# A minibinder against an ABC transporter ATP-binding protein

The starting design was a helical minibinder of 64 residues, lying against a putative ABC transport system ATP-binding protein from Pseudomonadota.

The target: MDHIELRALGHWFEGRSQRGERKTIHLFDNLNLTVRAGRSHAILGPSGAGKSSLLAMIAALERPKAGEVAIQLDGKVADAISLRRRSGFVFQQFHLLPELDALGNVALPLRLRGDGEAREKARHWLDRVGLSARAAHRPNQLSGGEQQRLAIARAFVAEPAFVFADEPTGNLDQHTAAYIGELLFGCVQEQGSALVLVTHSNTLSRMADCRHQLSGGRLELLA

The starting binder: MEKLIKLLAKVLGLKDENKAKGIIKRYSGKFEKVFEKYLKKDKDDDDDDDLIDLLYDFLIYIIR

The predicted pose of the binder on its target:
């Protein structure tokens, strides 16, 4: 029942060419997409196609210049704040807070809610991602793979309805990337979350229920 | 501002409020973008729930 629907989404930038002419650069042109609960979507495209911007708009972190992002949660129209509280995020560059140890980073979404069991639930998720021994470590004491496992634990600690992943294996070697992909999709399946994944990895994209190509400002369903 | 710094430190579990100030400084552009409306309010509408919602948006934005 929960879903996010993009309706005729458009986005552009105003700039100037090297010749000084005013130039409109269209990033998205009439994009339509429905992200439903329990389904995973991969969005493929080359660098610069606008995958991260599209993901941010689906997650209601940025507003498109045209069209609509319609959100329904628990059978009711919902706003961006409500969606973000039901969302988990996994990013290529991890974006862990260096001021917090591993446990603190994972507990963050629950602390934002005032959950009195935030640390206990965060420890459970550290165990789930194989980082129990690292609970007191700071991000700079962790490998890239360990940091991404931590970011996944953070994304899932609050039991999100939606998970948004931006190139979650892009900074990782091939072996670690495979492990992270399996972990991410395993957690999505266990939670019953919807997943929106942007990536250039064909291997990772094939794990999703639906695959889309973002190219030339347009979104095309692949399979 | 001082109320916001204290709340951020509390939410993050930071004992040292200077660390919360450091986070705001490190992400000052994103902070201003999220808190623009709050900083422009000329009201005595001091609802902690509204401030908590803005902190949530800020932290999601910087984690992004």

Every structure and outcome I describe was predicted by computation, and none was measured.

The binder's fourth helix made much of the contact. Its Tyr56, Leu59 and Ile60 covered the target's Leu112 and Phe89, while its Asp53 and Asp57 formed salt bridges with the target's Arg85 and Arg84. The first helix rested on a group of target leucines, and the second met the target's Glu99.

## The fourth helix and the charges around it

The first mutant changed isoleucine 52 to methionine, leucine 59 to tyrosine and arginine 64 to alanine. Ile52 had grazed the target's Leu112, and Leu59 had rested on it. Arg64 had lain against the target's Leu61, Glu62 and Phe91, with a salt bridge to Glu62 and a backbone hydrogen bond to His95. With these changes, the binder's predicted hold tightened greatly.

Met52 now sat on Leu112, and Tyr59 spread across the target's Leu108, Pro109 and Leu112, while Ala64 kept only Phe91. The binder's Tyr56 also gained a hydrogen bond to the target's Arg113. Fuller coverage of the hydrophobic patch may have outweighed the lost salt bridge, though I couldn't credit any one change. This mutant became the parent, the design on which further changes were made.

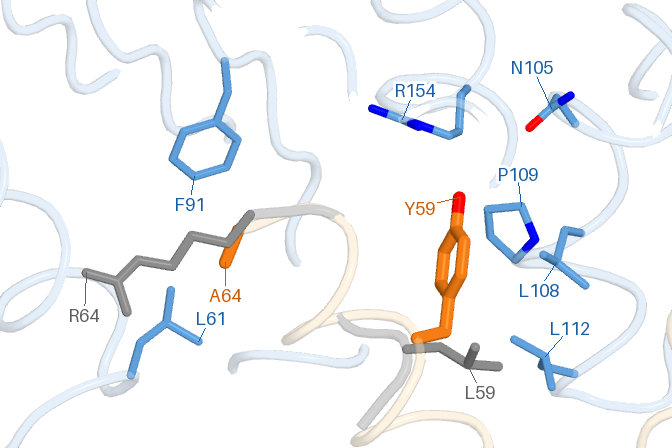
Arginine 64 to alanine and leucine 59 to tyrosine, with old side chains gray, new ones orange, and target residues, including Phe91, Leu108, Pro109 and Leu112, blue. Throughout, dashed lines are the polar contacts of just the one model drawn; the text follows the consensus of the predictions, so the two can differ.

Next came lysine 21 to glutamate, at a second-helix position with no lasting target contact. If I had to sum up the prediction in a word, it'd be neutral. Glu21 found no partner either, which probably explained why its charge mattered little. The parent stayed.

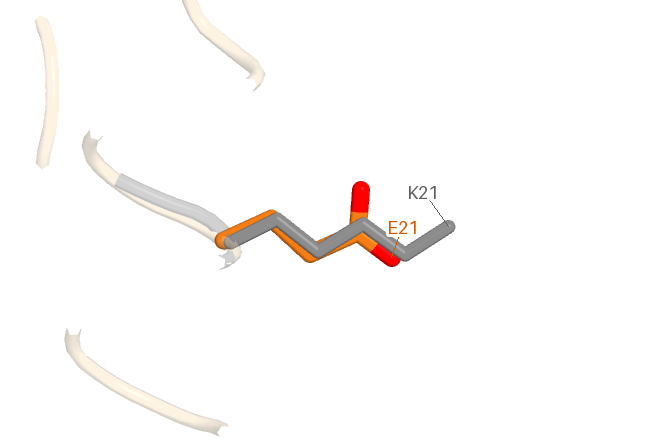
Lysine 21 to glutamate, with no target residue near enough to draw.

Lysine 37 to glutamate made the same swap in the third helix, where the lysine also lacked a stable partner. When the binder took it on, its predicted engagement was enhanced. Glu37 made no persistent contact, so direct contacts didn't explain the gain, although the binder's Tyr59 now reached the target's Arg154. A negative charge may have suited the neighborhood of the target's Arg84. This became the parent.

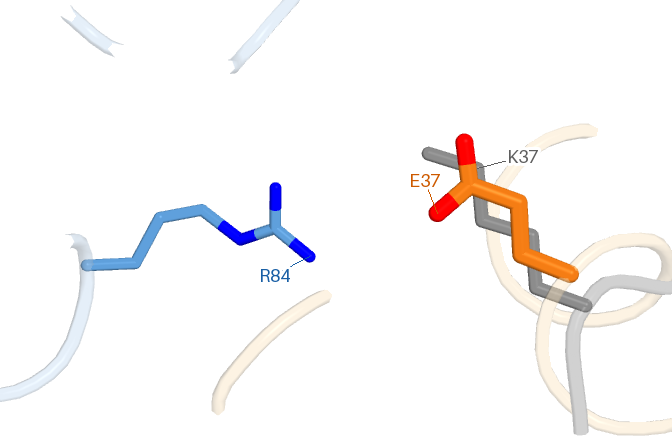
Lysine 37 to glutamate, with the target's Arg84.

Another mutant changed arginine 26 to aspartate, aspartate 53 to phenylalanine and leucine 55 to phenylalanine. Arg26 and Asp53 had formed salt bridges with the target's Glu99 and Arg85, and Leu55 had brushed its Leu112. From what the model said, binding was likely much diminished. The binder could no longer be placed reliably, leaving no contacts to read. Removing both salt bridges and putting an acid near Glu99 were plausible causes. The changes were dropped.

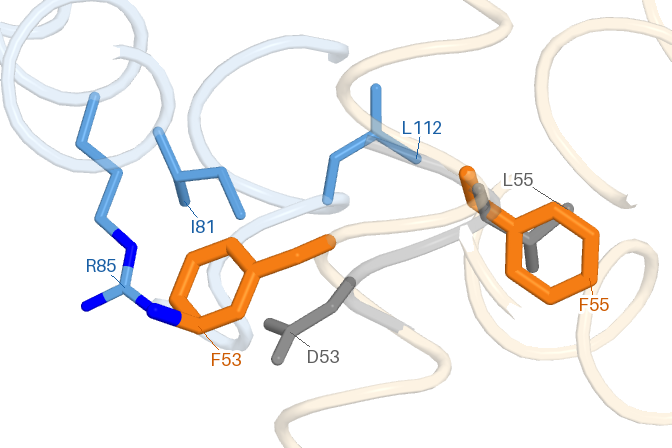
Aspartate 53 and leucine 55 to phenylalanine, with the target's Ile81, Arg85 and Leu112.

## The first helix and its loop

Valine 11 to alanine came together with glycine 13 to glutamate. Val11 had nestled against the target's Arg111 and Leu112, with a backbone hydrogen bond to Arg111, which Gly13 only skimmed. The model said this pair weakened the interface. Glu13 gained salt bridges to the target's Arg111 and Arg119, but Ala11 hardly reached the surface. I inferred that the new charge pairs couldn't repay the lost packing. The parent stood.

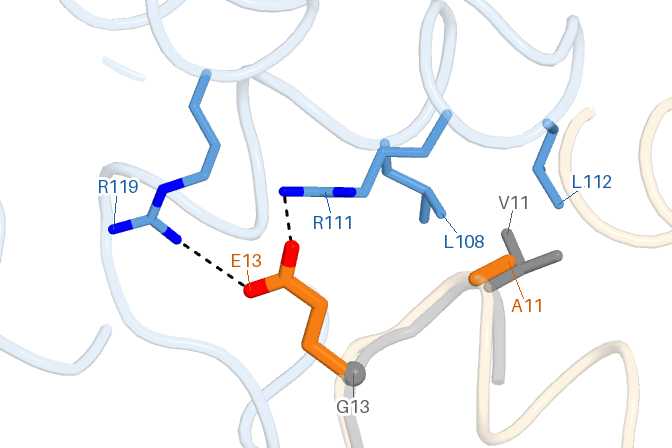
Valine 11 to alanine and glycine 13 to glutamate, with the target's Leu108, Arg111, Leu112 and Arg119.

Glycine 13 to glutamate then returned, with lysine 33 to arginine and lysine 41 to arginine. Gly13 and Lys33 had lightly touched the target's Arg111 and Leu61, respectively, and Lys41 had leaned on its Ile81. The predicted consequence for complex formation was no real difference, and none was kept.

Glu13 made the same salt bridges, Arg33 hydrogen-bonded to the backbone of Leu61, and Arg41 approached the like charge of the target's Arg84. Since Glu13 was tolerated here, shortening Val11 looked the likelier cause of the previous loss.

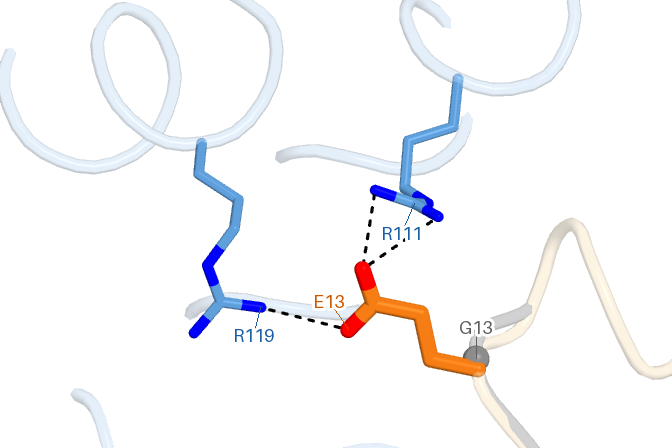
Glycine 13 to glutamate, with the target's Arg111 and Arg119.

## The binder's C-terminal end and the target's Glu99

The next mutant changed tyrosine 61 to arginine, isoleucine 63 to valine and alanine 64 to lysine. The binder's Tyr61 had lain on the target's Leu61 and hydrogen-bonded to its backbone. Ile63 had contacted the target's Phe89, His95 and Arg154, and Ala64 its Phe91. With these changes, the modelled hold loosened sharply, and they were discarded.

Arg61 kept the hydrogen bond but lost the packing and sat near the target's Arg84. Val63 traded packing against Phe89 and His95 for Phe91, and Lys64 paired with the target's Glu62. Charge repulsion and a poorer hydrophobic fit could both have contributed.

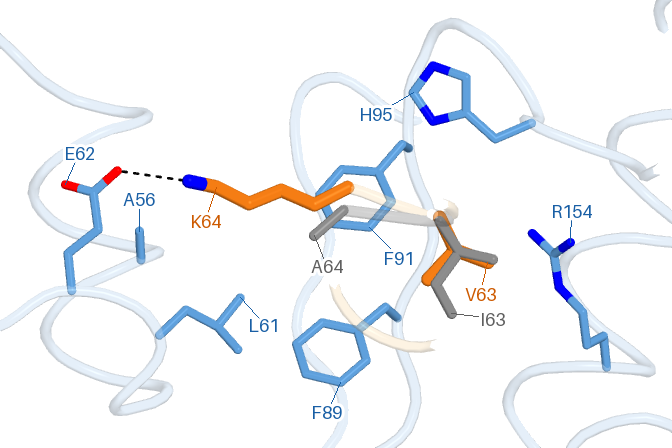
Isoleucine 63 to valine and alanine 64 to lysine, with target residues including Glu62, Phe89, Phe91, His95 and Arg154.

Arginine 26 to leucine was paired with glutamate 37 to aspartate. Arg26 had bridged to the target's Glu99, while Glu37 had no regular partner. In a word, the prediction was worse, and by a wide margin. Neither new residue held a contact. I suspected the lost salt bridge, though aspartate, a poorer helix former than glutamate, may have added to the cost. The parent remained.

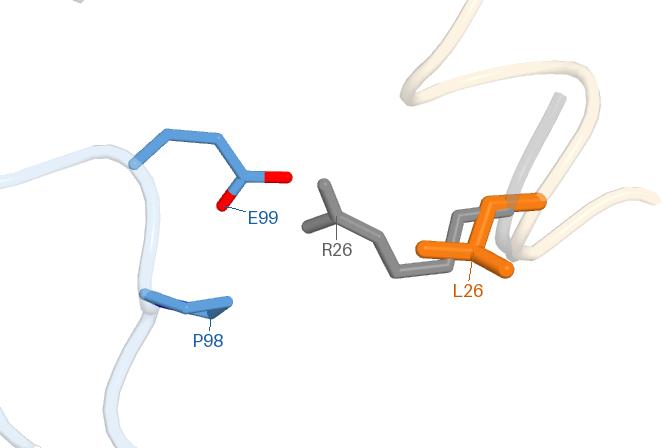
Arginine 26 to leucine, with the target's Pro98 and Glu99.

Then came arginine 26 to methionine, glutamate 37 to lysine and tyrosine 61 to phenylalanine. Of the old residues, Arg26 had held the target's Glu99, and Tyr61 its Leu61. When the binder took these on, its expected engagement was severely impaired.

Met26 and Lys37 had no lasting contacts, and Phe61 lay against the target's Leu61 and Arg84 without a hydrogen bond. The mutant had shed polar interactions and undone an earlier gain, so the blame could have been shared. It was set aside.

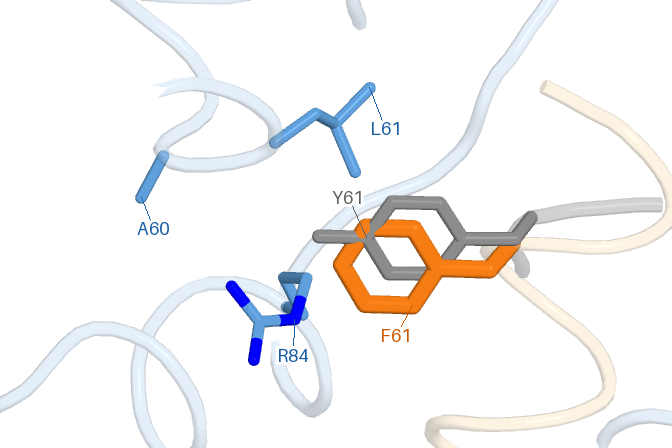
Tyrosine 61 to phenylalanine, with the target's Ala60, Leu61 and Arg84.

Tyrosine 61 to phenylalanine also appeared with leucine 55 to glycine. Tyr61 had bonded to the target's Leu61, and Leu55 had only grazed its Leu112. From what the model said, binding likely fell steeply, so the parent stayed. Phe61 again packed without the hydrogen bond, and Gly55 remained marginal to the interface. Glycine may have destabilized the fourth helix, but I couldn't separate that from the missing hydroxyl.

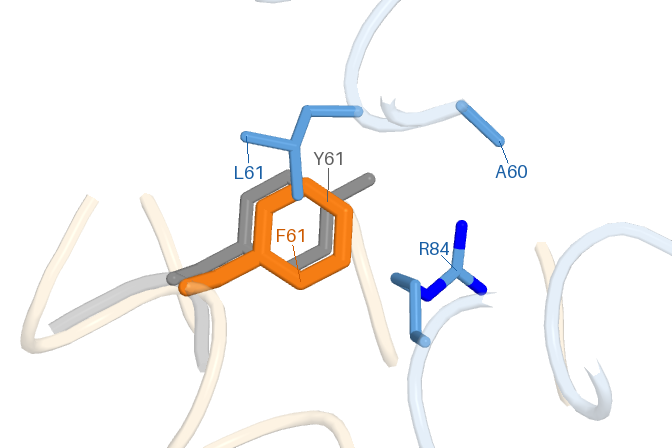
Tyrosine 61 to phenylalanine, beside the target's Ala60, Leu61 and Arg84.

## Around the target's Phe89 and across the interface

Isoleucine 60 to valine shortened a side chain that rested on the target's Phe89. The model said this left the interface about as strong. Val60 still reached Phe89 and also touched the target's Arg84, suggesting that the extra carbon was dispensable. The parent was retained.

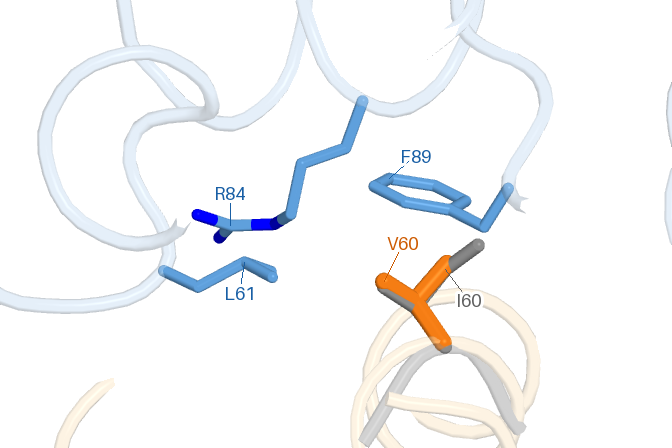
Isoleucine 60 to valine, with the target's Leu61, Arg84 and Phe89.

Lysine 33 to arginine was tried alone, where the lysine had brushed the target's Leu61. For predicted complex formation, it made little difference and wasn't kept. Arg33 hydrogen-bonded to that leucine's backbone, but the binder's Tyr56 and Tyr59 lost contacts elsewhere, perhaps offsetting it.

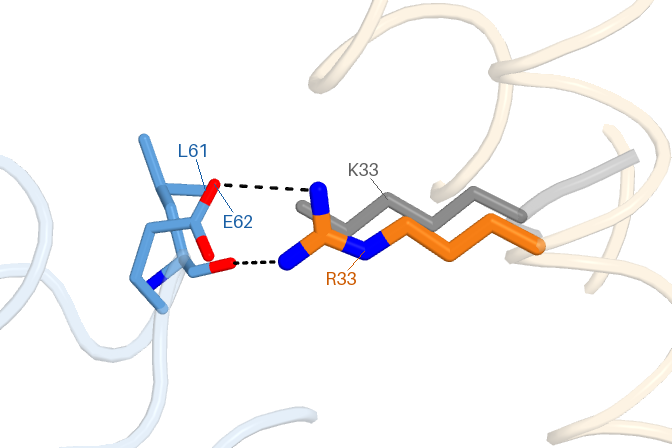
Lysine 33 to arginine, with the target's Leu61 and Glu62.

Isoleucine 23 to asparagine altered a second-helix residue that had pressed against the target's Glu99. With it, the predicted hold loosened greatly, and no dependable bound arrangement emerged. Isoleucine had probably covered the nonpolar part of Glu99 and may have supported the binder's fold, jobs that suit a small polar amide poorly. Ile23 stayed.

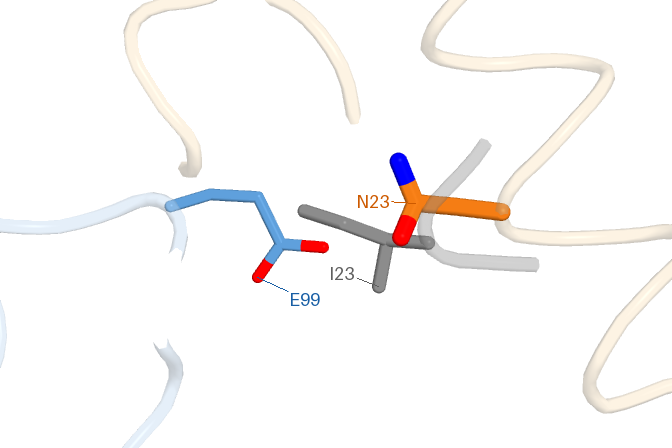
Isoleucine 23 to asparagine, with the target's Glu99.

Lysine 41 to arginine, now alone, replaced a loop residue that had leaned on the target's Ile81. My word for this prediction was neutral. Arg41 scarcely met Ile81, suggesting that this contact contributed little. The parent kept its lysine.

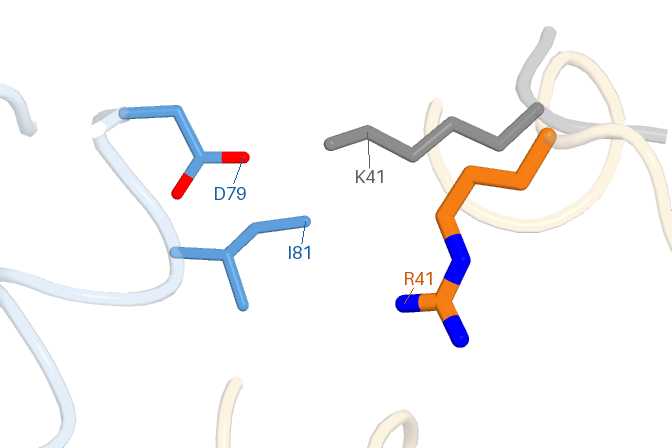
Lysine 41 to arginine, with the target's Asp79 and Ile81.

Valine 34 to alanine then accompanied isoleucine 60 to valine. Val34, in the third helix, had no sustained target contact, and Ile60 had sat on the target's Phe89. When the binder took on both, its predicted engagement was enhanced, and this became the parent.

Val60 kept Phe89, Ala34 made no stable contact, and the binder's Lys33 replaced its Tyr61 in hydrogen-bonding to the backbone of the target's Leu61. Because Val60 alone had been neutral, Ala34 seemed to matter, by itself or in combination, perhaps by letting the helices settle differently.

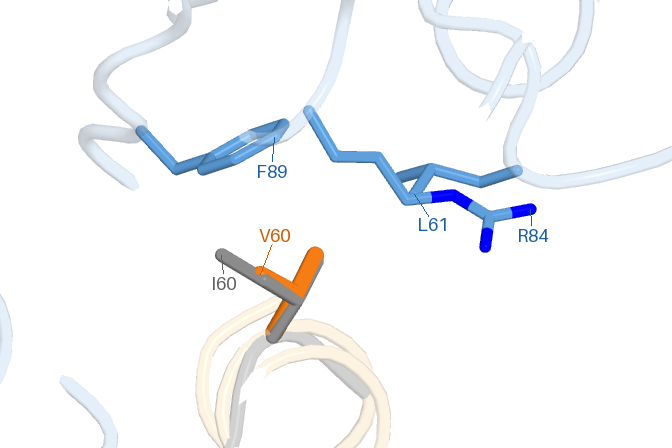
Isoleucine 60 to valine, beside the target's Leu61, Arg84 and Phe89.

Aspartate 42 to glutamate lengthened a loop residue with no consistent target partner. The computed consequence for complex formation was essentially none. Glu42 likewise found no partner, which probably explained the result, and the parent stayed.

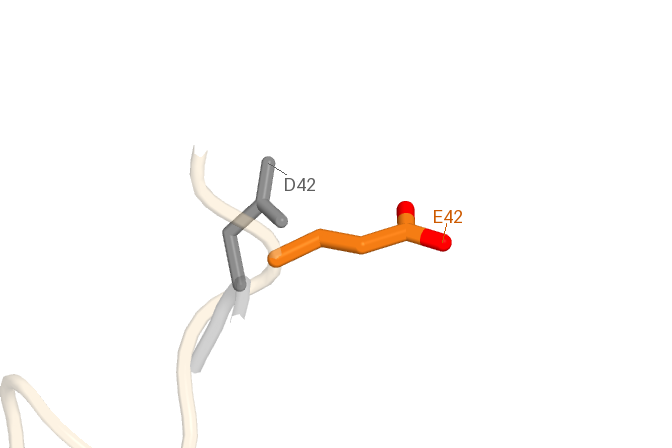
Aspartate 42 to glutamate, with no target residue near enough to draw.

## The whole interface

That parent was the best design overall, predicted to bind far better than the start. It carried Ala34, Glu37, Met52, Tyr59, Val60 and Ala64.

Its sequence: MEKLIKLLAKVLGLKDENKAKGIIKRYSGKFEKAFEEYLKKDKDDDDDDDLMDLLYDFYVYIIA

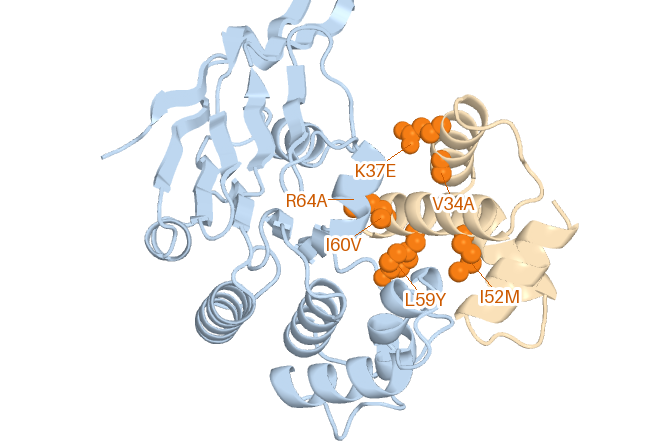
The final complex, with the target pale blue, the binder pale orange and side chains that differ from the start as orange spheres.

So what did this target want? The predictions favored broad hydrophobic coverage of its Leu108, Pro109 and Leu112, supplied by the binder's Val11, Leu12, Met52, Tyr56 and Tyr59. At the target's Phe89, they favored branched nonpolar side chains: isoleucine or valine at binder position 60, beside Ile63.

Around those patches they favored complementary charge. In the final model, the binder's Glu37 and Asp57 paired with the target's Arg84, Asp53 with its Arg85, and Arg26 with its Glu99, which the binder's nonpolar Ile23 also covered. Extra salt bridges from binder position 13 brought no evident gain.

The clearest thing to avoid was a small polar residue at binder position 23. Less directly, because these changes came in combinations, the predictions also argued against losing Arg26, shrinking Val11, replacing Tyr61 or putting glycine into the fourth helix.